The target was a bacterial MarR-family transcriptional regulator.

Target sequence: MSIMKTKTSHSSRGPLLDKQLCFALHSTSLAMSKVYRKLLGPLGLTYSQYLVMMVLWEQDGLILSDIGRRLFLDSATLTPLLKRMEGAGLLLRQRDPSDERQVIVSLTPRGRALQEQAQSVPQGIARAAACSSEEVELLKAHLERLREALAVAEAN

Starting binder sequence: SEFEEEFEFFKFYLIFEDLKDEFEILSSKYKKDKGEEYLKNIKMLIEDFEEFLEKFKKVSKKYGDNKDFKELLANMEEFLKEMKEVYKEYLKEQ

This is the structural model for those sequences.
Amino acid sequence: MSIMKTKTSHSSRGPLLDKQLCFALHSTSLAMSKVYRKLLGPLGLTYSQYLVMMVLWEQDGLILSDIGRRLFLDSATLTPLLKRMEGAGLLLRQRDPSDERQVIVSLTPRGRALQEQAQSVPQGIARAAACSSEEVELLKAHLERLREALAVAEAN
Amino acid sequence: SEFEEEFEFFKFYLIFEDLKDEFEILSSKYKKDKGEEYLKNIKMLIEDFEEFLEKFKKVSKKYGDNKDFKELLANMEEFLKEMKEVYKEYLKEQ
Repeated sequence: MSIMKTKTSHSSRGPLLDKQLCFALHSTSLAMSKVYRKLLGPLGLTYSQYLVMMVLWEQDGLILSDIGRRLFLDSATLTPLLKRMEGAGLLLRQRDPSDERQVIVSLTPRGRALQEQAQSVPQGIARAAACSSEEVELLKAHLERLREALAVAEAN
Repeated sequence: SEFEEEFEFFKFYLIFEDLKDEFEILSSKYKKDKGEEYLKNIKMLIEDFEEFLEKFKKVSKKYGDNKDFKELLANMEEFLKEMKEVYKEYLKEQ
């Protein structure tokens, strides 16, 4: 049954489709950043800082490279961000005593205390998105599948 | 490819927006309590932004005369100049 047609399908190889998807992802990311800016302003955090904080609030004392893997951030972006967050008093960077090549990242008391203030952020995002939790889970699943497919394509 | 070009443009654009937000936060905190630690953090941010800008300049050259890259580069250079001017003013207040 390879001849079953979708009645609205265009060529799956068109460069027009690729550009539309890339723009949709980019513009959505920008829109989310603007909403997060409003929600995070009272905490004194940027969106990137908030992502790092969420990882550490879940599991403190992580190696820098593990944070990068969790957040899909390369070290060129992550290292200066962590240094500035340390300068702001949110976290500490310390060499691993068992392996001096590795950097362990842990929360300061100030960084740990921000977690309670951040409890309202997920609710604010949910209200802004105006999506049911079911719609959010479906969208998340589709985006994660796309990310996996793109990672496979890059590796080849 | 054009696909990689657009992806790279948006990556730099998002990082630029995040760095601008960080400067606004630090500047706002400094205005409130004049803490010397905020000046240290602003200096760190300016230095990191200079490195980020140099990386973007290399990328912008790679894609030739793309108008969007040229415009973003100009905005980054203008913002760097603004940050340095503001930082110098804050130093005089100390």

All structures and effects on binding described here were predicted computationally, and none was measured in the laboratory.

The first mutant carried Phe10Tyr in helix 1 of the binder, where the phenylalanine rested against target Cys22 and His26. Predicted affinity was essentially unchanged, and the starting design remained the current lead. The tyrosine kept the contact with His26 but lost Cys22, which was taken up by binder Phe3 and Phe7. This redistribution among aromatic rings may explain why the added hydroxyl made no net difference.

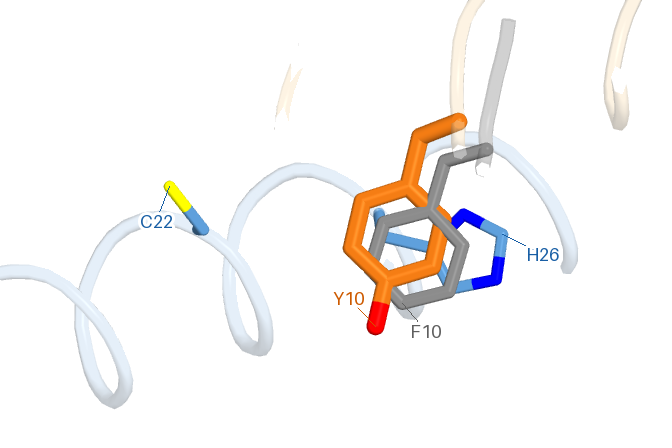
Phe10Tyr beside target Cys22 and His26, with the old side chain in gray, the new one in orange and target residues in blue, as in all close-ups. Here and below, any dashes link polar atoms that lie close in one sampled model; the description keeps to bonds found in a majority of the models.

Lys11His and Asp18His were introduced together in helix 1. Binder Lys11 had formed a salt bridge with target Asp74, while binder Asp18 had hydrogen-bonded to target Thr46 and Ser48, including the Ser48 backbone. Predicted binding was far weaker, and the pair was discarded. The mutant could not be placed reliably on the target, so its contacts were unknown. Histidine is mostly uncharged and probably replaced neither set of polar interactions, although the effects of the two mutations could not be separated.

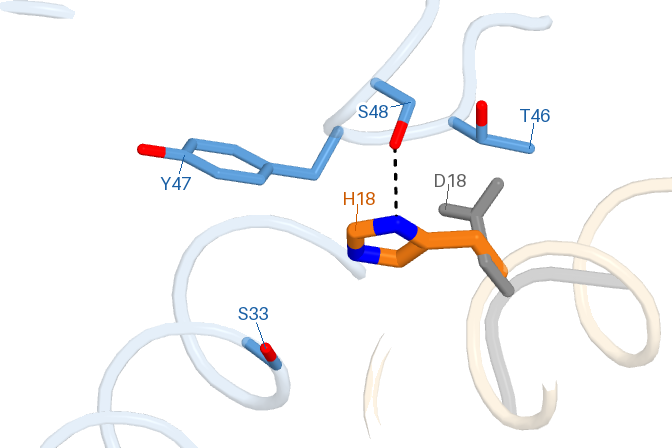
Asp18His with target Ser33, Thr46, Tyr47 and Ser48.

Leu45Trp enlarged a helix 2 side chain that lay against target Arg84. The mutant matched the current lead in predicted affinity and was not adopted. The tryptophan only grazed Arg84, while binder Asp48 gained a salt bridge with target Lys83. The larger ring apparently found no extra surface to cover, and the new charge pair may have offset the looser packing.

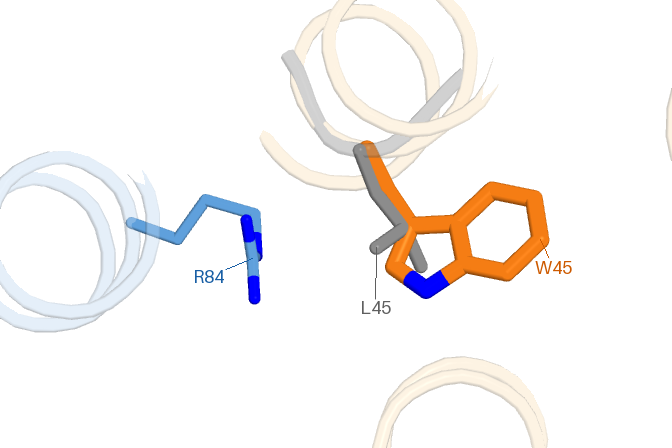
Leu45Trp next to target Arg84.

Asp18Arg, tested alone, reversed the charge of the binder residue that hydrogen-bonded to target Thr46 and Ser48. Predicted affinity fell sharply, and the mutation was rejected. No dependable binding arrangement emerged. A short carboxylate is well suited to accepting hydrogen bonds from hydroxyls and backbone amides, whereas arginine is a long, positively charged donor. It probably could neither fit the site nor reproduce those bonds.

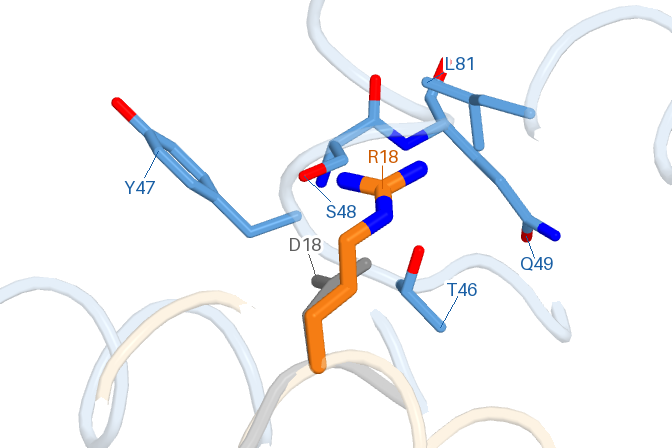
Asp18Arg, overlaid on the pose of the earlier design, with target Thr46, Tyr47, Ser48, Gln49 and Leu81.

The next mutant combined Asp18Ser with Asn41Ser. Binder Asp18 had engaged target Thr46 and Ser48, and binder Asn41, in helix 2, had hydrogen-bonded to the backbone of target Gly87. Predicted binding was much weaker, and neither mutation was kept. The position of the binder was again too uncertain for contacts to be assigned. Asn41Ser may have contributed, but the same result with histidine, arginine and serine at position 18 suggested a need for the aspartate that a small polar residue could not meet.

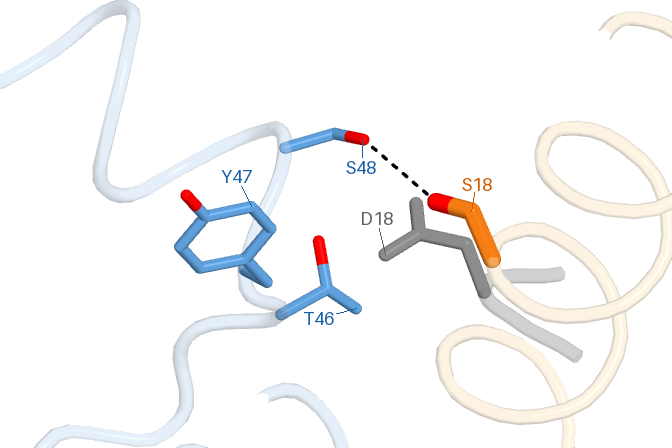
Asp18Ser with target Thr46, Tyr47 and Ser48.

Lys11Tyr in helix 1 was paired with Lys55Arg in helix 2. Binder Lys11 had supplied the salt bridge to target Asp74, and binder Lys55 had only brushed target Ala76. Predicted affinity was higher, and this double mutant became the current lead. Tyr11 lay against target Leu73 and Asp74 and hydrogen-bonded to Thr77 and to both the side chain and backbone of Asp74. Arg55 took over the salt bridge with Asp74, pressed against Ala76 and also hydrogen-bonded to Thr77. The pair thus appeared to preserve the charge interaction while adding packing and hydrogen bonds, but neither mutation was tested alone.

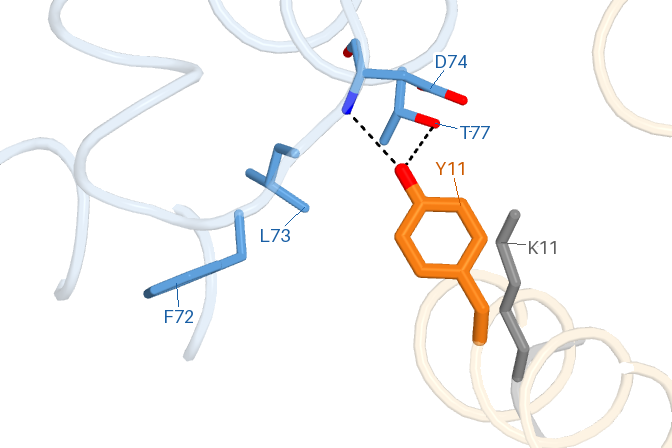
Lys11Tyr with target Phe72, Leu73, Asp74 and Thr77.

Glu4Pro and Glu22Ala both altered helix 1. Binder Glu4 had no consistent contact with the target, whereas binder Glu22 lay against target Thr46 and Arg84 and formed a salt bridge with the latter. The mutant had lower predicted affinity than the current lead and was set aside. Pro4 likewise made no lasting contact, and Ala22 retained only a marginal one with Thr46. Loss of the Arg84 interaction was the likelier cause, though proline could also have disturbed the start of the helix.

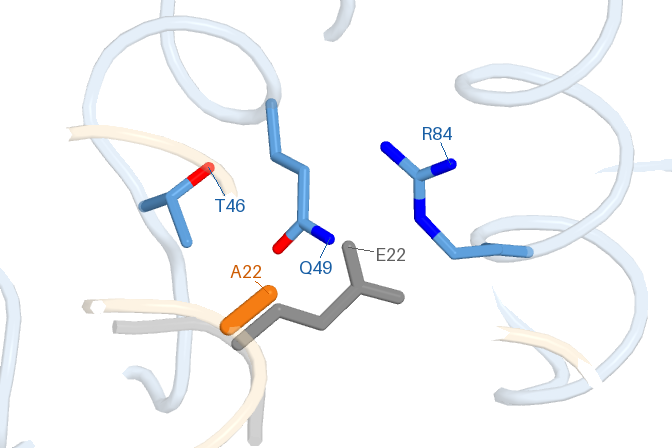
Glu22Ala with target Thr46, Gln49 and Arg84.

Leu14Ile changed the branching of a helix 1 residue in light contact with target Ser29 and Ser33. Predicted binding did not shift appreciably, so the leucine stayed. The isoleucine only skimmed Ser29, and binder Phe9 picked up a contact with target Ile3. The site was probably loose enough to accommodate either isomer.

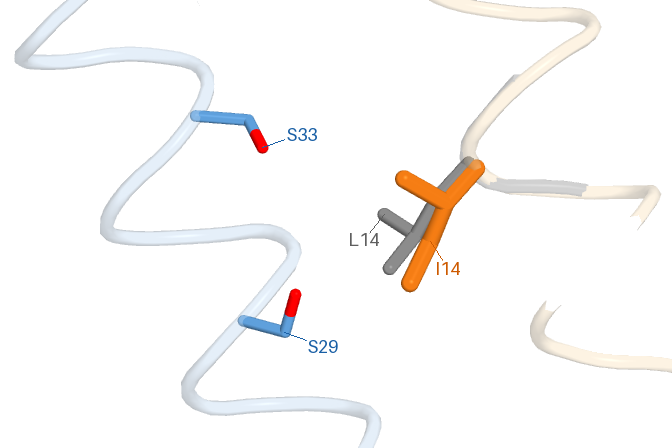
Leu14Ile near target Ser29 and Ser33.

Asp48Glu lengthened an acidic side chain in helix 2 that contacted target Pro80 and Arg84 and formed a salt bridge with Arg84. Predicted affinity was much lower, and the aspartate was retained. The glutamate still lay against both residues, but its salt bridge had moved to target Lys83. The extra methylene probably carried the carboxylate out of position for Arg84, with the lysine a poor substitute. Conserving the charge was therefore not sufficient in this prediction.

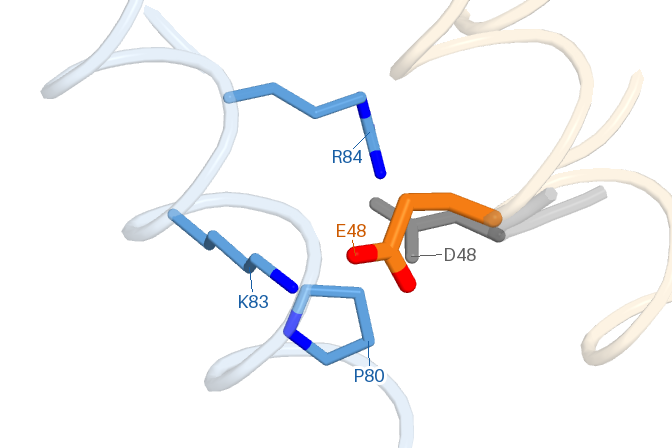
Asp48Glu with target Pro80, Lys83 and Arg84.

Asn41Gln lengthened an amide side chain in helix 2. In the current lead, the asparagine made only glancing contact with target Gly87 and Ala88. Predicted binding became stronger, and the mutation was carried forward into a new lead. The glutamine settled against Ala88, suggesting that its added reach closed a small gap at this part of the interface.

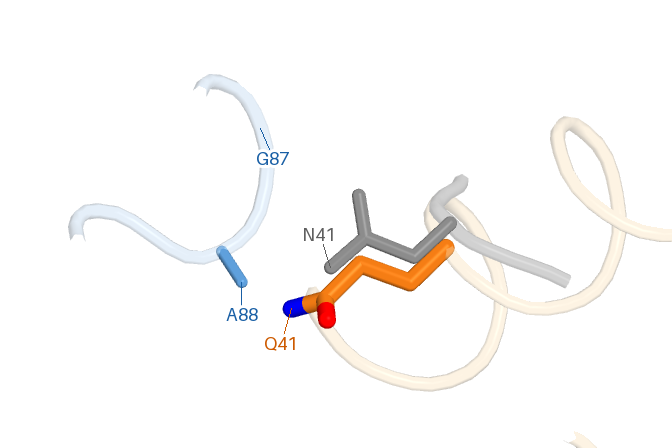
Asn41Gln beside target Gly87 and Ala88.

Gln41Thr then replaced that glutamine, which rested on target Ala88, with a short, branched residue. This lowered predicted affinity, and the current lead kept Gln41. The threonine had no persistent contact with the target, and binder Asp48 lost its packing against target Arg84. Like asparagine, threonine seemed too short to engage Ala88 well.

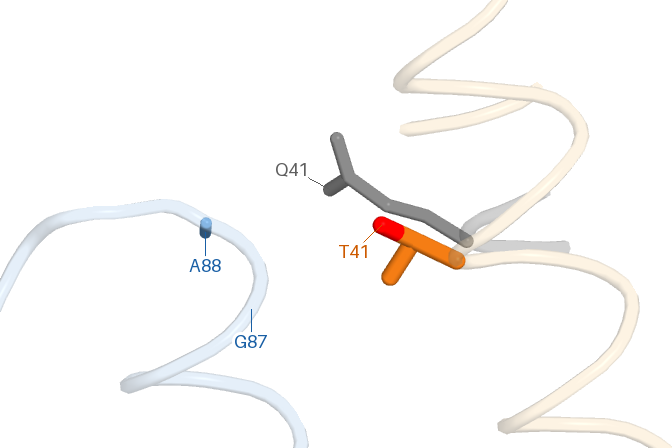
Gln41Thr beside target Gly87 and Ala88.

Glu22Gly in helix 1 was combined with Leu45Thr in helix 2. Both original residues lay against target Arg84, and Glu22 also formed a salt bridge with it and contacted target Thr46. The mutant showed far weaker predicted binding and was dropped. Gly22 scarcely reached Thr46, and Thr45 scarcely reached Arg84. Binder Met44 also lost its contact with Arg84, although binder Gln41 gained one with target Gly87. Stripping several partners from the same arginine was a plausible cause, and glycine may also have destabilized the helix, but the individual contributions were not resolved.

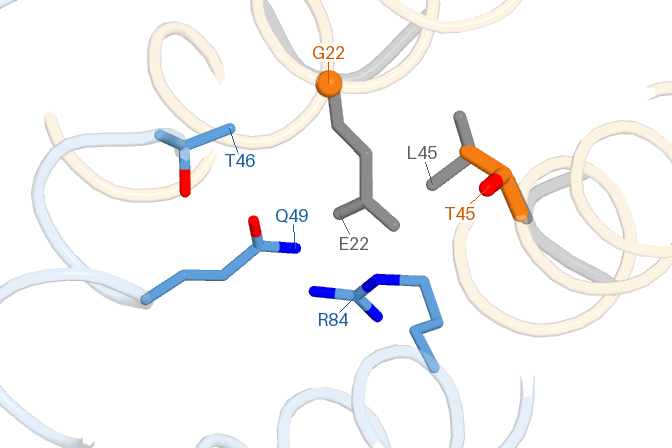
Glu22Gly and Leu45Thr with target Thr46, Gln49 and Arg84.

Lys20Ala removed a positive charge from a helix 1 position with no regular target contact. Predicted affinity stayed about level, and the mutation was not taken forward. The alanine also remained clear of the target, consistent with a position that contributed little to the interface.

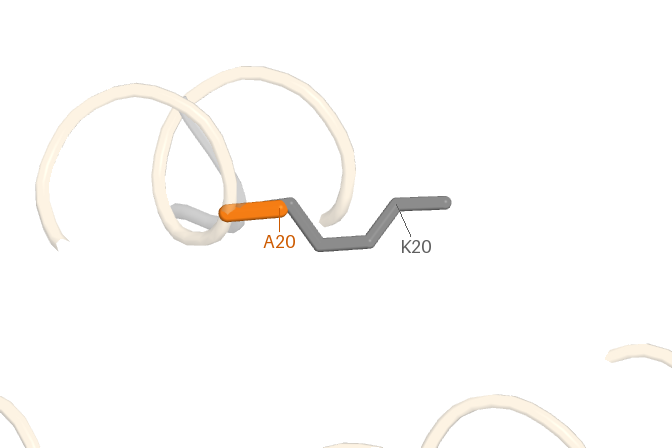
Lys20Ala, with no target residue close enough to be drawn.

Ile25Thr introduced a smaller, polar side chain where the helix 1 isoleucine covered target Gly44 and Leu45. A large drop in predicted affinity followed, leaving the current lead in place. The threonine kept only a faint contact with Gly44. Binder Asp21 gained a contact with target Thr46, while binder Asp48 lost its packing against target Arg84. Threonine shares the branching of isoleucine, so the loss probably reflected a need for nonpolar bulk against this target loop.

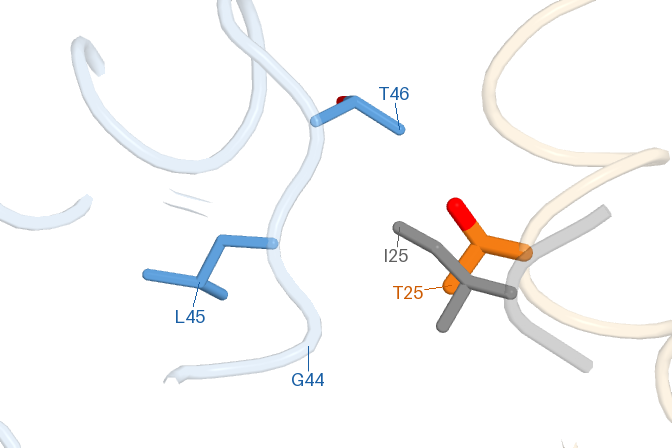
Ile25Thr with target Gly44, Leu45 and Thr46.

Tyr13His exchanged the helix 1 ring that lay against target His26 and Leu30 for a smaller one. Predicted affinity rose, and the mutant replaced the current lead. His13 preserved both contacts and added a hydrogen bond to target His26. The imidazole apparently placed a ring nitrogen within bonding distance while remaining large enough to pack.

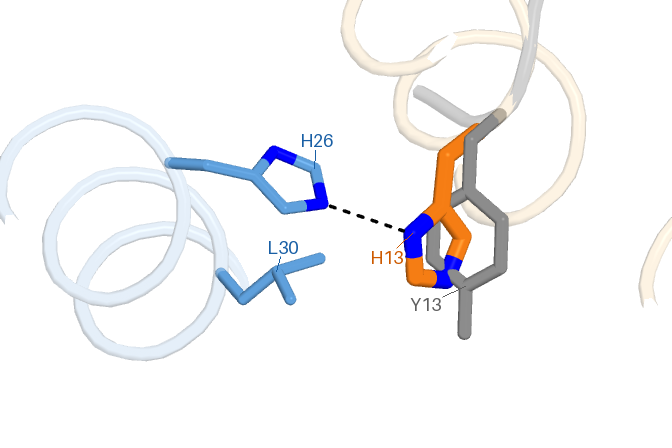
Tyr13His with target His26 and Leu30.

This last mutant was the best design overall, with a confidently modelled interface and far higher predicted affinity than the starting binder. It carried Lys11Tyr, Tyr13His, Asn41Gln and Lys55Arg.

Final binder sequence: SEFEEEFEFFYFHLIFEDLKDEFEILSSKYKKDKGEEYLKQIKMLIEDFEEFLERFKKVSKKYGDNKDFKELLANMEEFLKEMKEVYKEYLKEQ

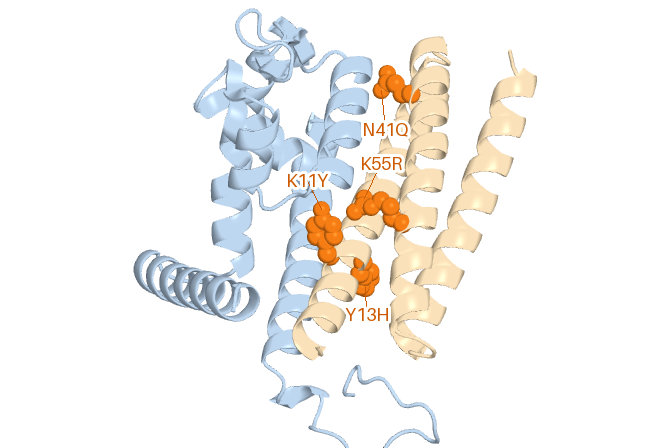
The whole final complex, with the target in pale blue, the binder in pale orange and side chains that differ from the start as orange spheres.

Taken together, the predictions favored a binder with well-placed acidic side chains: Asp18 hydrogen-bonding to the target segment from Thr46 to Ser48, and Glu22 and the short Asp48 pairing with target Arg84. Binder Glu17 and Asp21 paired with target Arg37, but were not varied. Nonpolar bulk was favored at binder position 25, against target Gly44 and Leu45. The preferred additions were Tyr11 and Arg55 together around target Asp74 and Thr77, a hydrogen-bonding histidine at position 13 facing target His26, and a glutamine at position 41 long enough to reach target Ala88. Binder positions 10, 14, 20 and 45 tolerated tyrosine, isoleucine, alanine and tryptophan, respectively, without predicted gain. The predictions argued against replacing Asp18, lengthening Asp48, shortening Gln41, putting a small polar residue at position 25, or removing the binder side chains that surrounded target Arg84.